# Fitting a minibinder to a Sphingomonadales prolyl isomerase

This site on a peptidyl-prolyl cis-trans isomerase from Sphingomonadales poses a mixed chemical problem. It is mostly loop, with hydrophobic side chains among charges and backbone groups, so a binder must cover the greasy parts while compensating any polar group it takes out of water. All structures and binding changes here are computed, and none has been checked by measurement.

Target sequence: MKKALTIFAALSFAIPAAAQDGPEAGAAGSLAWHNNQQSALHILSAADGWHRLEGGVMFRRIAGGGTGPAPTVADEVTLHYTGSFTDGEVFDNSVSRGEPATFPLSRLVEGWQIAVPYMGVGDTAEIVIPAEKAYGLDGRGPIPGGATLLFTIELLGVPSKGV

Starting minibinder, 88 residues: MKKEVRRIGDTKLKVIVGEDWAYVLLTNKKLDKVLSEYIEREEGKDKEELIEDVIEEIKKQPEKLSEFFDSVEEFLEKLKEILKELLE

Folding the sequences together gives this model.
């Protein structure tokens, strides 16, 4: 592949107005910004359906029954996703190519490797990933180091399982 | 890292560049649409070639670009100018 494959690719979704204009965190790297990144994880509660997974990854199924085929990390997954920062700004809606993308799950950020195996085909989930399970202290491209990342993922298929 | 934010009609254009990468984000709240591209510079390519890769990638969906702009060609020319300025 001649161009870097963005791990953000899938489907262009409408951006909720609140996600686009959410509360401003301080400048990246500041204490206020760091506290905001941690608060985005800490406000998520079991009463609202959130589950804490390995590494502090937060997971909530919002559609589907969890009964479809589930991938392992060794599988490819076909999915749509939207990724955003804690202030609501979307940094990627991975559908610039107009079709769902299929990726080896083992090549995606660790937070997805932890969470996506809890999804069945047909599920949509919200996933909130601390930086150490995403892009760490260094960040990548537009993603600052230390950033908590929010994803909505729709799992469309696991090709190795015939779906 | 250098950044430029412009408004073209109702569309916000955000361009961010690092030494070896470029990122383009289009948002239009009235249409409830977003388009993003992130391109890392391939080994052996220079900054001008990175700009061309960004332009080629983003124009692969001209129907989607026409949802944001009346003139896709004018947008692409402006985007190229911004990328050149930021990569200076």
């Amino acid at each position: 592949m001649k161009k870097a494959l963005t791990i953000f690719a899938a489907l262009s979704f409408a951006i909720p107005a609140a996600a686009q204009d959410g509360p401003e965190a301080g400048a990246a790297g500041s204490l206020a910004w760091h506290n905001n990144q941690q608060s985005a994880l800490h406000i998520l509660s079991a009463a609202d359906g959130w589950h804490r997974l390995e590494g502090g990854v937060m997971f909530r199924r919002i559609a589907g029954g969890g009964t479809g085929p589930a991938p392992t990390v060794a599988d490819e997954v076909t999915l749509h996703y939207t990724g955003s920062f804690t202030d609501g700004e979307v940094f990627d809606n991975s559908v610039s190519r107009g079709e769902p993308a299929t990726f080896p799950l083992s090549r995606l950020v660790e937070g997805w490797q932890i969470a996506v195996p809890y999804m069945g085909v047909g599920d949509t989930a919200e996933i909130v990933i601390p930086a150490e399970k995403a892009y760490g202290l260094d960040g990548r491209g537009p993603i600052p180091g230390g950033a908590t990342l929010l994803f909505t993922i729709e799992l469309l298929g696991v090709p190795s399982k015939g779906v | 890292m250098k950044k430029e934010v412009r408004r073209i009609g109702d569309t916000k254009l955000k361009v961010i560049v690092g030494e070896d990468w470029a990122y383009v984000l289009l948002t239009n709240k009235k249409l409830d649409k977003v388009l993003s591209e992130y391109i890392e510079r391939e080994e052996g390519k220079d900054k001008e070639e990175l700009i061309e890769d960004v332009i080629e990638e983003i124009k692969k969906q001209p129907e989607k670009l026409s949802e944001f702009f009346d003139s896709v060609e004018e947008f692409l020319e402006k985007l190229k100018e911004i990328l050149k300025e930021l990569l200076e």

The binder presents a β-sheet to the target's Glu89–Arg97 stretch and Arg140–Pro142 loop. Each design is made from, and compared with, the best one so far, called the baseline.

## 1. Lys14Arg, Leu25Met and Glu57Ile

Binder Lys14 and Glu57 form salt bridges with target Glu89 and Arg97 respectively, while Leu25 grazes target Glu89 and Val90. Together these mutations are predicted to strongly disfavor binding. No reliable complex emerges, and the blame cannot be divided.

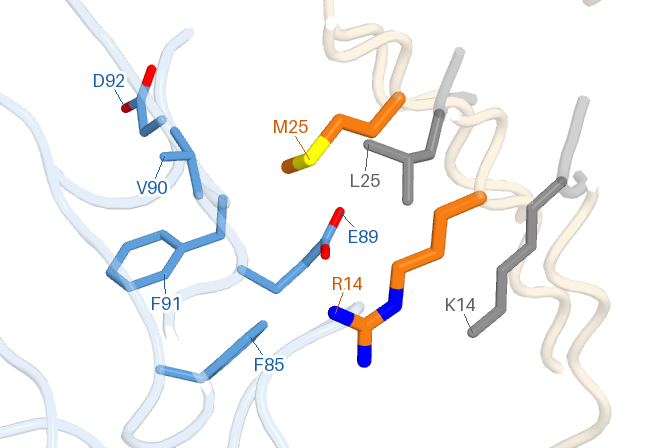
Leu25Met and Lys14Arg near target Glu89, Val90 and Phe91, with old side chains gray, new ones orange and target residues blue. Only one of the repeated predictions is pictured each time, with dashes for its possible hydrogen bonds; a bond that most other predictions lack is treated as absent in the text.

## 2. Val34Leu

Val34, on the binder's fourth strand, rests against target Val90 and Asn93. Taken alone, the leucine variant is expected to bind far less tightly than the baseline. Its placement is uncertain, but this spot may need a β-branched side chain, which suits a strand.

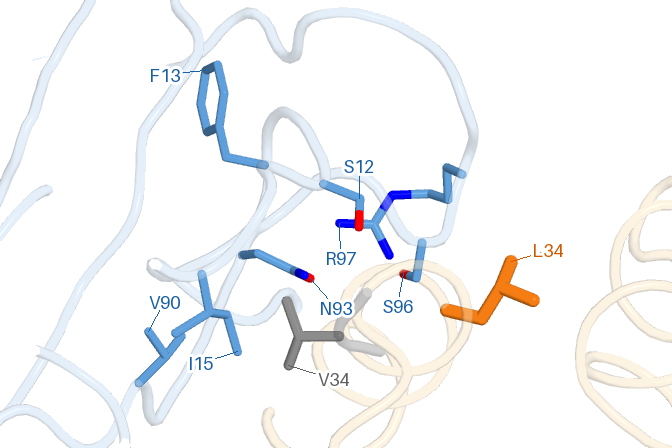
Val34Leu overlaid on the earlier pose, near target Val90 and Asn93.

## 3. Glu57Asp

Glu57 reaches from the binder's first helix to pair with target Arg97. With aspartate, predicted binding stays put. The shorter side chain loses the salt bridge, which suggests that this pair contributes little. Glu57 remains.

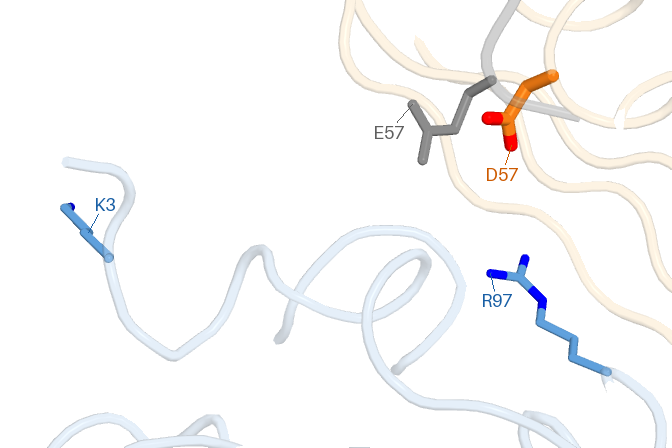
Glu57Asp with target Lys3 and Arg97.

## 4. Ile16Met

Ile16, on the binder's second strand, only just reaches target Pro142. Methionine here is predicted to favor binding, and this design becomes the baseline. Met16 lies against the proline ring, probably thanks to its longer, flexible chain. Elsewhere, the backbone of binder Ser36 gains a hydrogen bond to target Arg97, and binder Lys29 loses its salt bridge to target Asp21.

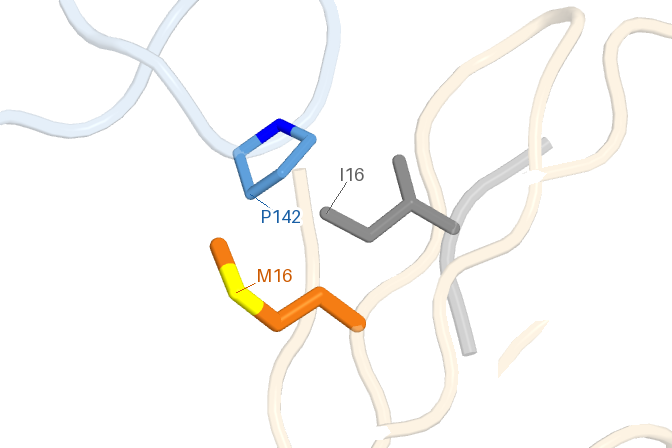
Ile16Met beside target Pro142.

## 5. Ser36Glu

Ser36, on the binder's fourth strand, hydrogen-bonds to target Asp92 and Arg97. On its own, glutamate is expected to make binding much weaker. There is no dependable pose to inspect, but a larger, negative side chain would plausibly crowd the site and repel Asp92.

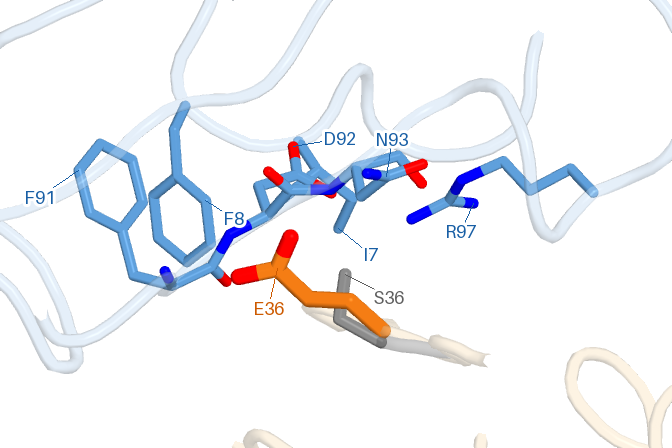
Ser36Glu overlaid on the earlier pose, near target Phe91, Asp92 and Arg97.

## 6. Trp21Tyr, Tyr23Phe and Leu25Lys

All three sit on the binder's third strand. Trp21 covers target Gly141 and Pro142, Tyr23 touches that proline and hydrogen-bonds to the target's Phe91 backbone, and Leu25 skims target Glu89 through Phe91. Predicted binding goes down sharply, leaving no convincing complex. Phenylalanine lacks the hydroxyl for that hydrogen bond, although either other mutation could also be responsible.

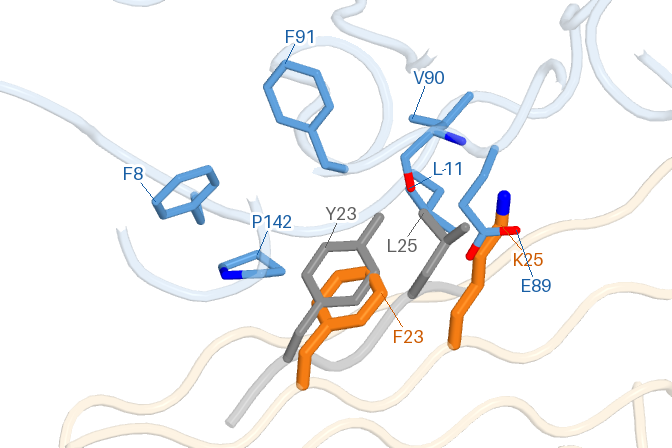
Tyr23Phe and Leu25Lys near target Glu89, Val90, Phe91 and Pro142.

## 7. Tyr38Phe

Tyr38, on the binder's fourth strand, lies over target Gly141 and Pro142. Removing its hydroxyl has a neutral influence on modelled binding. The binder shifts, and Phe38 keeps both contacts while adding target Ile7, so the ring seems to be what matters. The baseline keeps tyrosine.

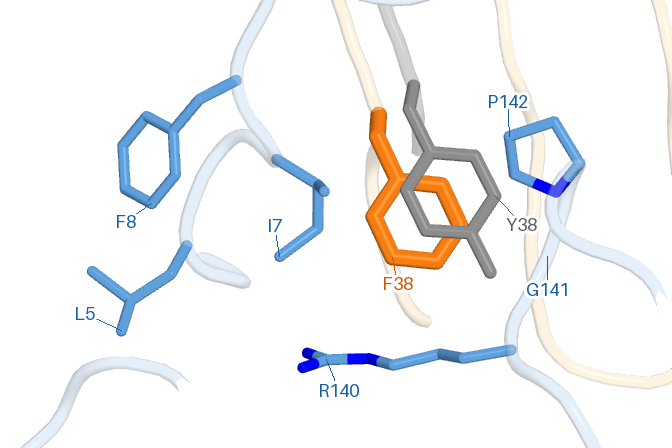
Tyr38Phe with target Ile7, Gly141 and Pro142.

## 8. Arg7Tyr, Glu37Trp and Gln61Glu

In the binder, first-strand Arg7 has no stable target contact, fourth-strand Glu37 pairs with target Arg97, and loop residue Gln61 brushes target Ser96 and Arg97. Taken together, the mutations are expected to give much tighter binding, and all three enter the baseline.

The binder repositions, and Glu61 now lies against Arg97 and takes over the salt bridge. Trp37 hardly meets that arginine, and Tyr7 finds no partner. Binder Leu35 also gains contact with Arg97, and Ser36 bonds to the target's Phe91 backbone. A better-placed counter-charge is a plausible cause, but this design alone cannot assign credit.

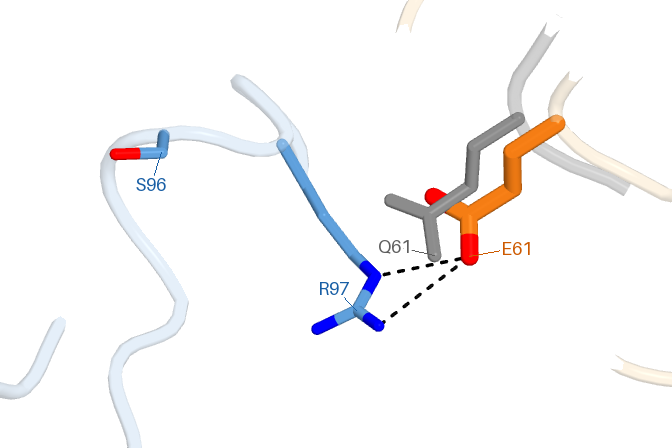
Gln61Glu beside target Ser96 and Arg97.

## 9. Lys78Leu

Lys78, on the binder's third helix, makes no lasting contact with the target. With leucine, computed binding stays where it was. The new side chain makes none either, presumably explaining the indifference, and it is not kept.

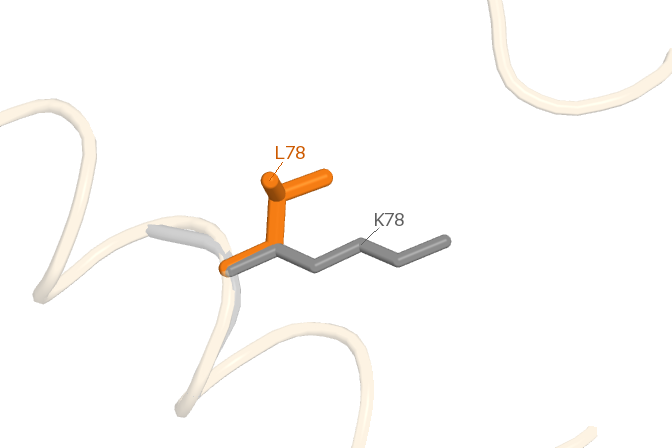
Lys78Leu with the old binder overlaid on the new pose and no target residue close enough to draw.

## 10. Lys64Ile

Lys64, on the binder's second helix, leans on target Arg97. Isoleucine here is predicted to favor binding and is carried forward. It keeps the contact, and the backbone of binder Val34 gains a hydrogen bond to target Asn93. The likely benefit is packing against the arginine without bringing a second positive charge near it.

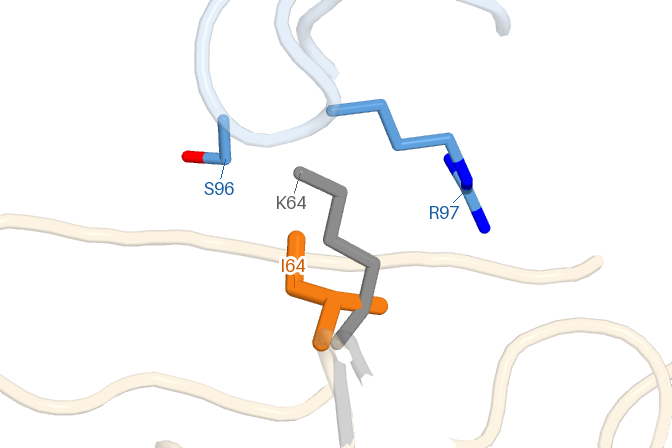
Lys64Ile near target Ser96 and Arg97, with the old binder overlaid on the new pose.

## 11. Leu25Tyr

Binder Leu25 now sits against target Phe91. Taken alone, the tyrosine variant is expected to bind far less tightly. In a shifted pose, Tyr25 contacts target Glu89 and hydrogen-bonds to the Val90 backbone, but leaves Phe91. The ring is probably too large for the space leucine fills, and a new hydrogen bond does not compensate.

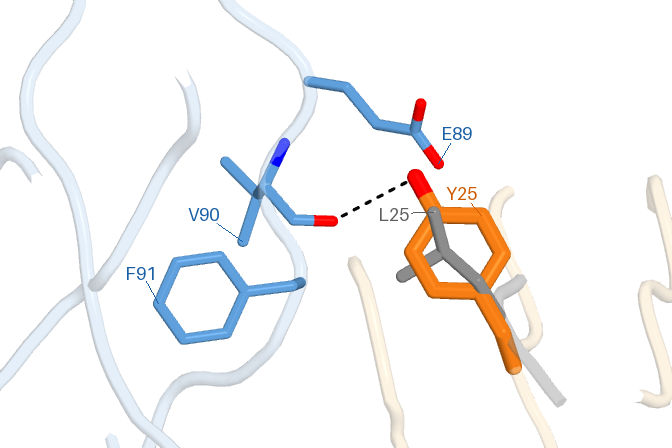
Leu25Tyr with target Glu89, Val90 and Phe91.

## 12. Arg6Ile, Tyr38Phe and Asp46Thr

Binder Arg6, on the first strand, and Asp46, in a loop, have no regular target partners, while Tyr38 covers target Gly141 and Pro142. Predicted binding holds level, so the baseline stands. Ile6 and Thr46 remain unengaged. As the pose moves, Phe38 adds target Phe8 and Arg140 while binder Ile64 leaves target Arg97, changes that may offset each other.

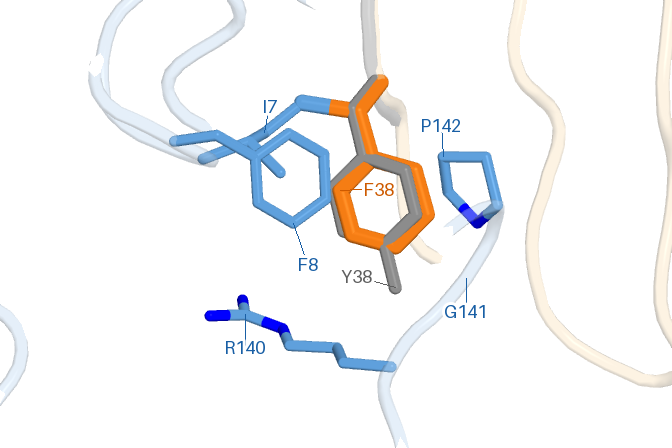
Tyr38Phe near target Phe8 and Arg140–Pro142, with the old binder overlaid on the new pose.

## 13. Leu25Val

This mutation shortens the binder leucine that meets target Phe91. Valine is predicted to disfavor binding. The pose changes and Val25 has no persistent contact, so it appears too short where tyrosine appears too bulky.

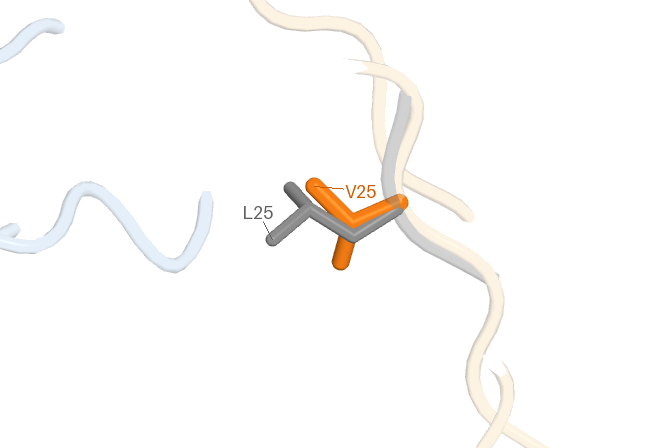
Leu25Val with the old binder overlaid on the new pose and no target residue within drawing range.

## 14. Leu35Tyr

Leu35, on the binder's fourth strand, rests on target Ser96 and Arg97. The tyrosine variant is expected to bind about as tightly as the baseline and is not retained. Tyr35 keeps both contacts and hydrogen-bonds to the Ser96 backbone. The accompanying shift may cancel that gain: binder Val34 and Ser36 lose their bonds to target Asn93 and Phe91, and binder Glu61 loses its packing against Arg97.

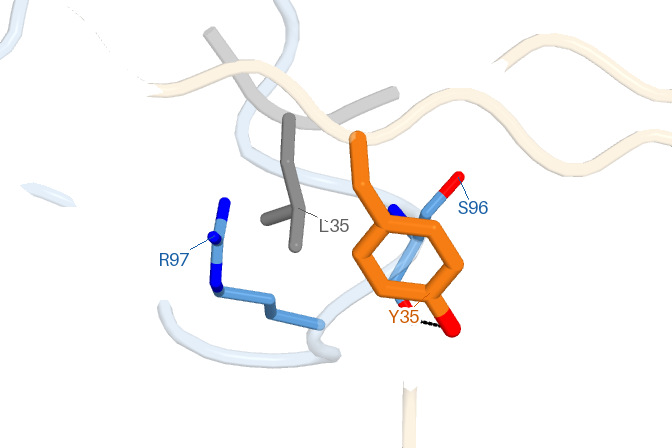
Leu35Tyr beside target Ser96 and Arg97.

## 15. Tyr23Met, Lys33Arg and Trp37Phe

Binder Tyr23 touches target Phe91 and Pro142 and bonds to the Phe91 backbone. On the fourth strand, Lys33 contacts target Ser96 and Trp37 grazes target Arg97. Computed binding falls steeply, with no trustworthy pose. As in design 6, losing Tyr23 is a reasonable suspect, but neither design isolates it.

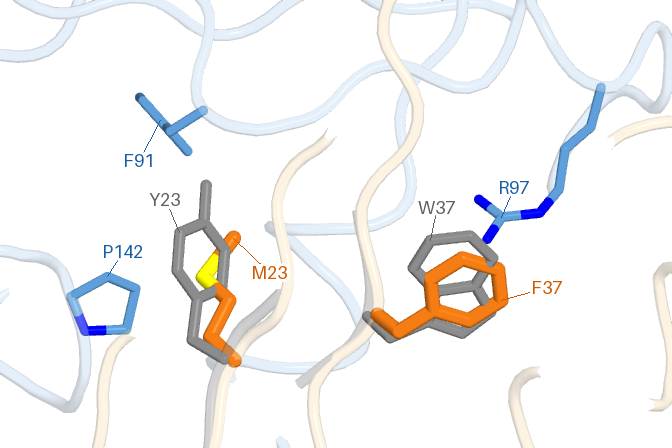
Tyr23Met and Trp37Phe overlaid on the earlier pose, with target Phe91, Arg97 and Pro142.

## 16. Tyr38Phe

Binder Tyr38, still over target Gly141 and Pro142, is now mutated alone in the current baseline. The predicted influence on binding is neutral, and tyrosine stays. Phe38 holds those contacts in a shifted pose and adds target Thr6, Phe8 and Arg140. Neither the hydroxyl nor the extra contacts seem to count for much.

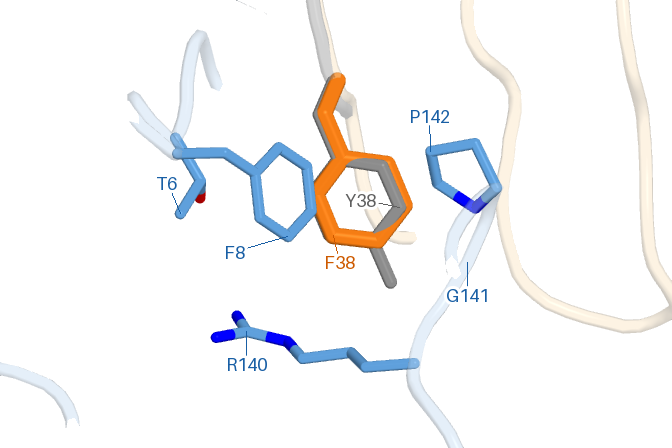
Tyr38Phe near target Thr6, Phe8 and Arg140–Pro142, with the old binder overlaid on the new pose.

## 17. Trp21Tyr, Leu25Lys and Val34Ile

Binder Trp21 covers target Gly141 and Pro142, and Leu25 meets target Phe91. Binder Val34 touches target Val90 and bonds through its backbone to Asn93 and Ser96. The combined variant is expected to bind less tightly than the baseline.

The binder moves, though Ile34 preserves valine's contacts. Tyr21 bonds to the Gly141 backbone but leaves Pro142, and Lys25 trades Phe91 for a salt bridge to target Glu89 and a bond to the Val90 backbone. Lost hydrophobic packing may outweigh both these gains and new contacts near the target's N-terminus.

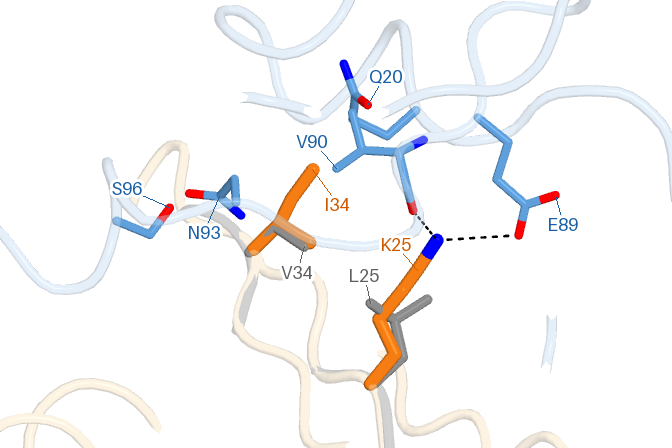
Val34Ile and Leu25Lys near target Glu89, Val90, Asn93 and Ser96, with the old binder overlaid on the new pose.

## 18. Glu61Gln

Binder Glu61 lies along target Arg97 and forms a salt bridge with it. On reverting to glutamine, predicted binding goes down. The pose shifts, Gln61 scarcely reaches the arginine, and binder Val34 loses its bond to target Asn93. Since the side chains are similar in size, the charge probably matters, and it likely accounts for part of the gain in design 8.

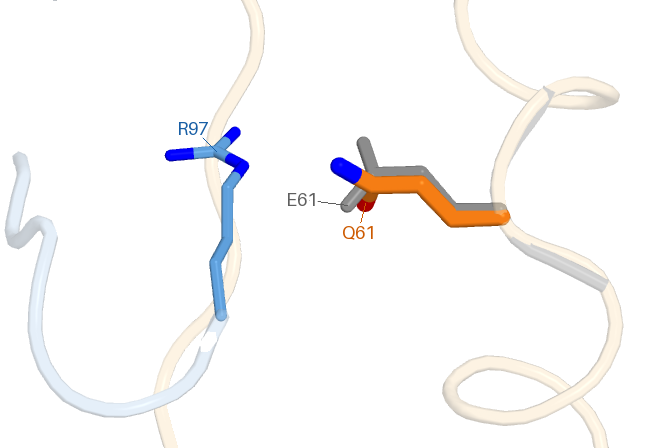
Glu61Gln beside target Arg97, with the old binder overlaid on the new pose.

## What this target wants

The best overall is design 10, carrying Arg7Tyr, Ile16Met, Glu37Trp, Gln61Glu and Lys64Ile. It is predicted to bind far better than the start, through a confidently modelled interface.

Final sequence: MKKEVRYIGDTKLKVMVGEDWAYVLLTNKKLDKVLSWYIEREEGKDKEELIEDVIEEIKKEPEILSEFFDSVEEFLEKLKEILKELLE

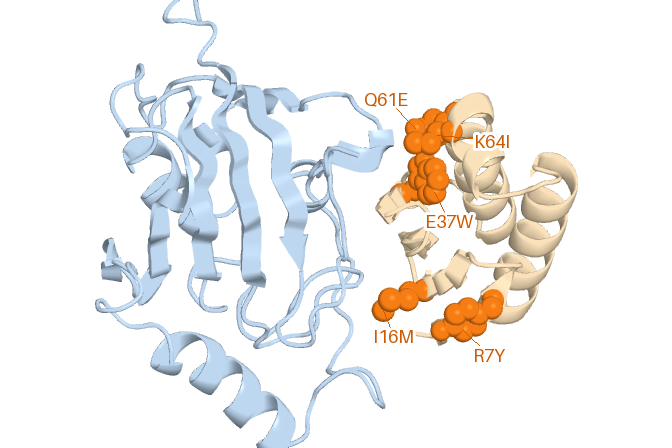
The final complex, with the target pale blue, the binder pale orange and side chains that differ from the start as orange spheres.

The predictions favor well-fitted hydrophobic cover for target Phe91 and Pro142: methionine at binder position 16, leucine at 25, and aromatic rings at 21, 23 and 38. Position 38 accepts tyrosine or phenylalanine, while the case for Trp21 and Tyr23 rests on contacts and combined mutations.

Along the binder's fourth strand, they favor compact Val34 against target Val90 and small, polar Ser36 beside target Asp92. Around target Arg97, they favor a negative charge at binder position 61 and a nonpolar side chain at 64, with leucine or tyrosine at 35. Binder Lys12 and Lys14 pair with target Glu89, and binder Glu40 with target Arg140, though none is tested alone.

The models argue against resizing Leu25, placing leucine at 34 or glutamate at 36, and neutralizing Glu61. New polar contacts are not predicted to help when they displace existing packing.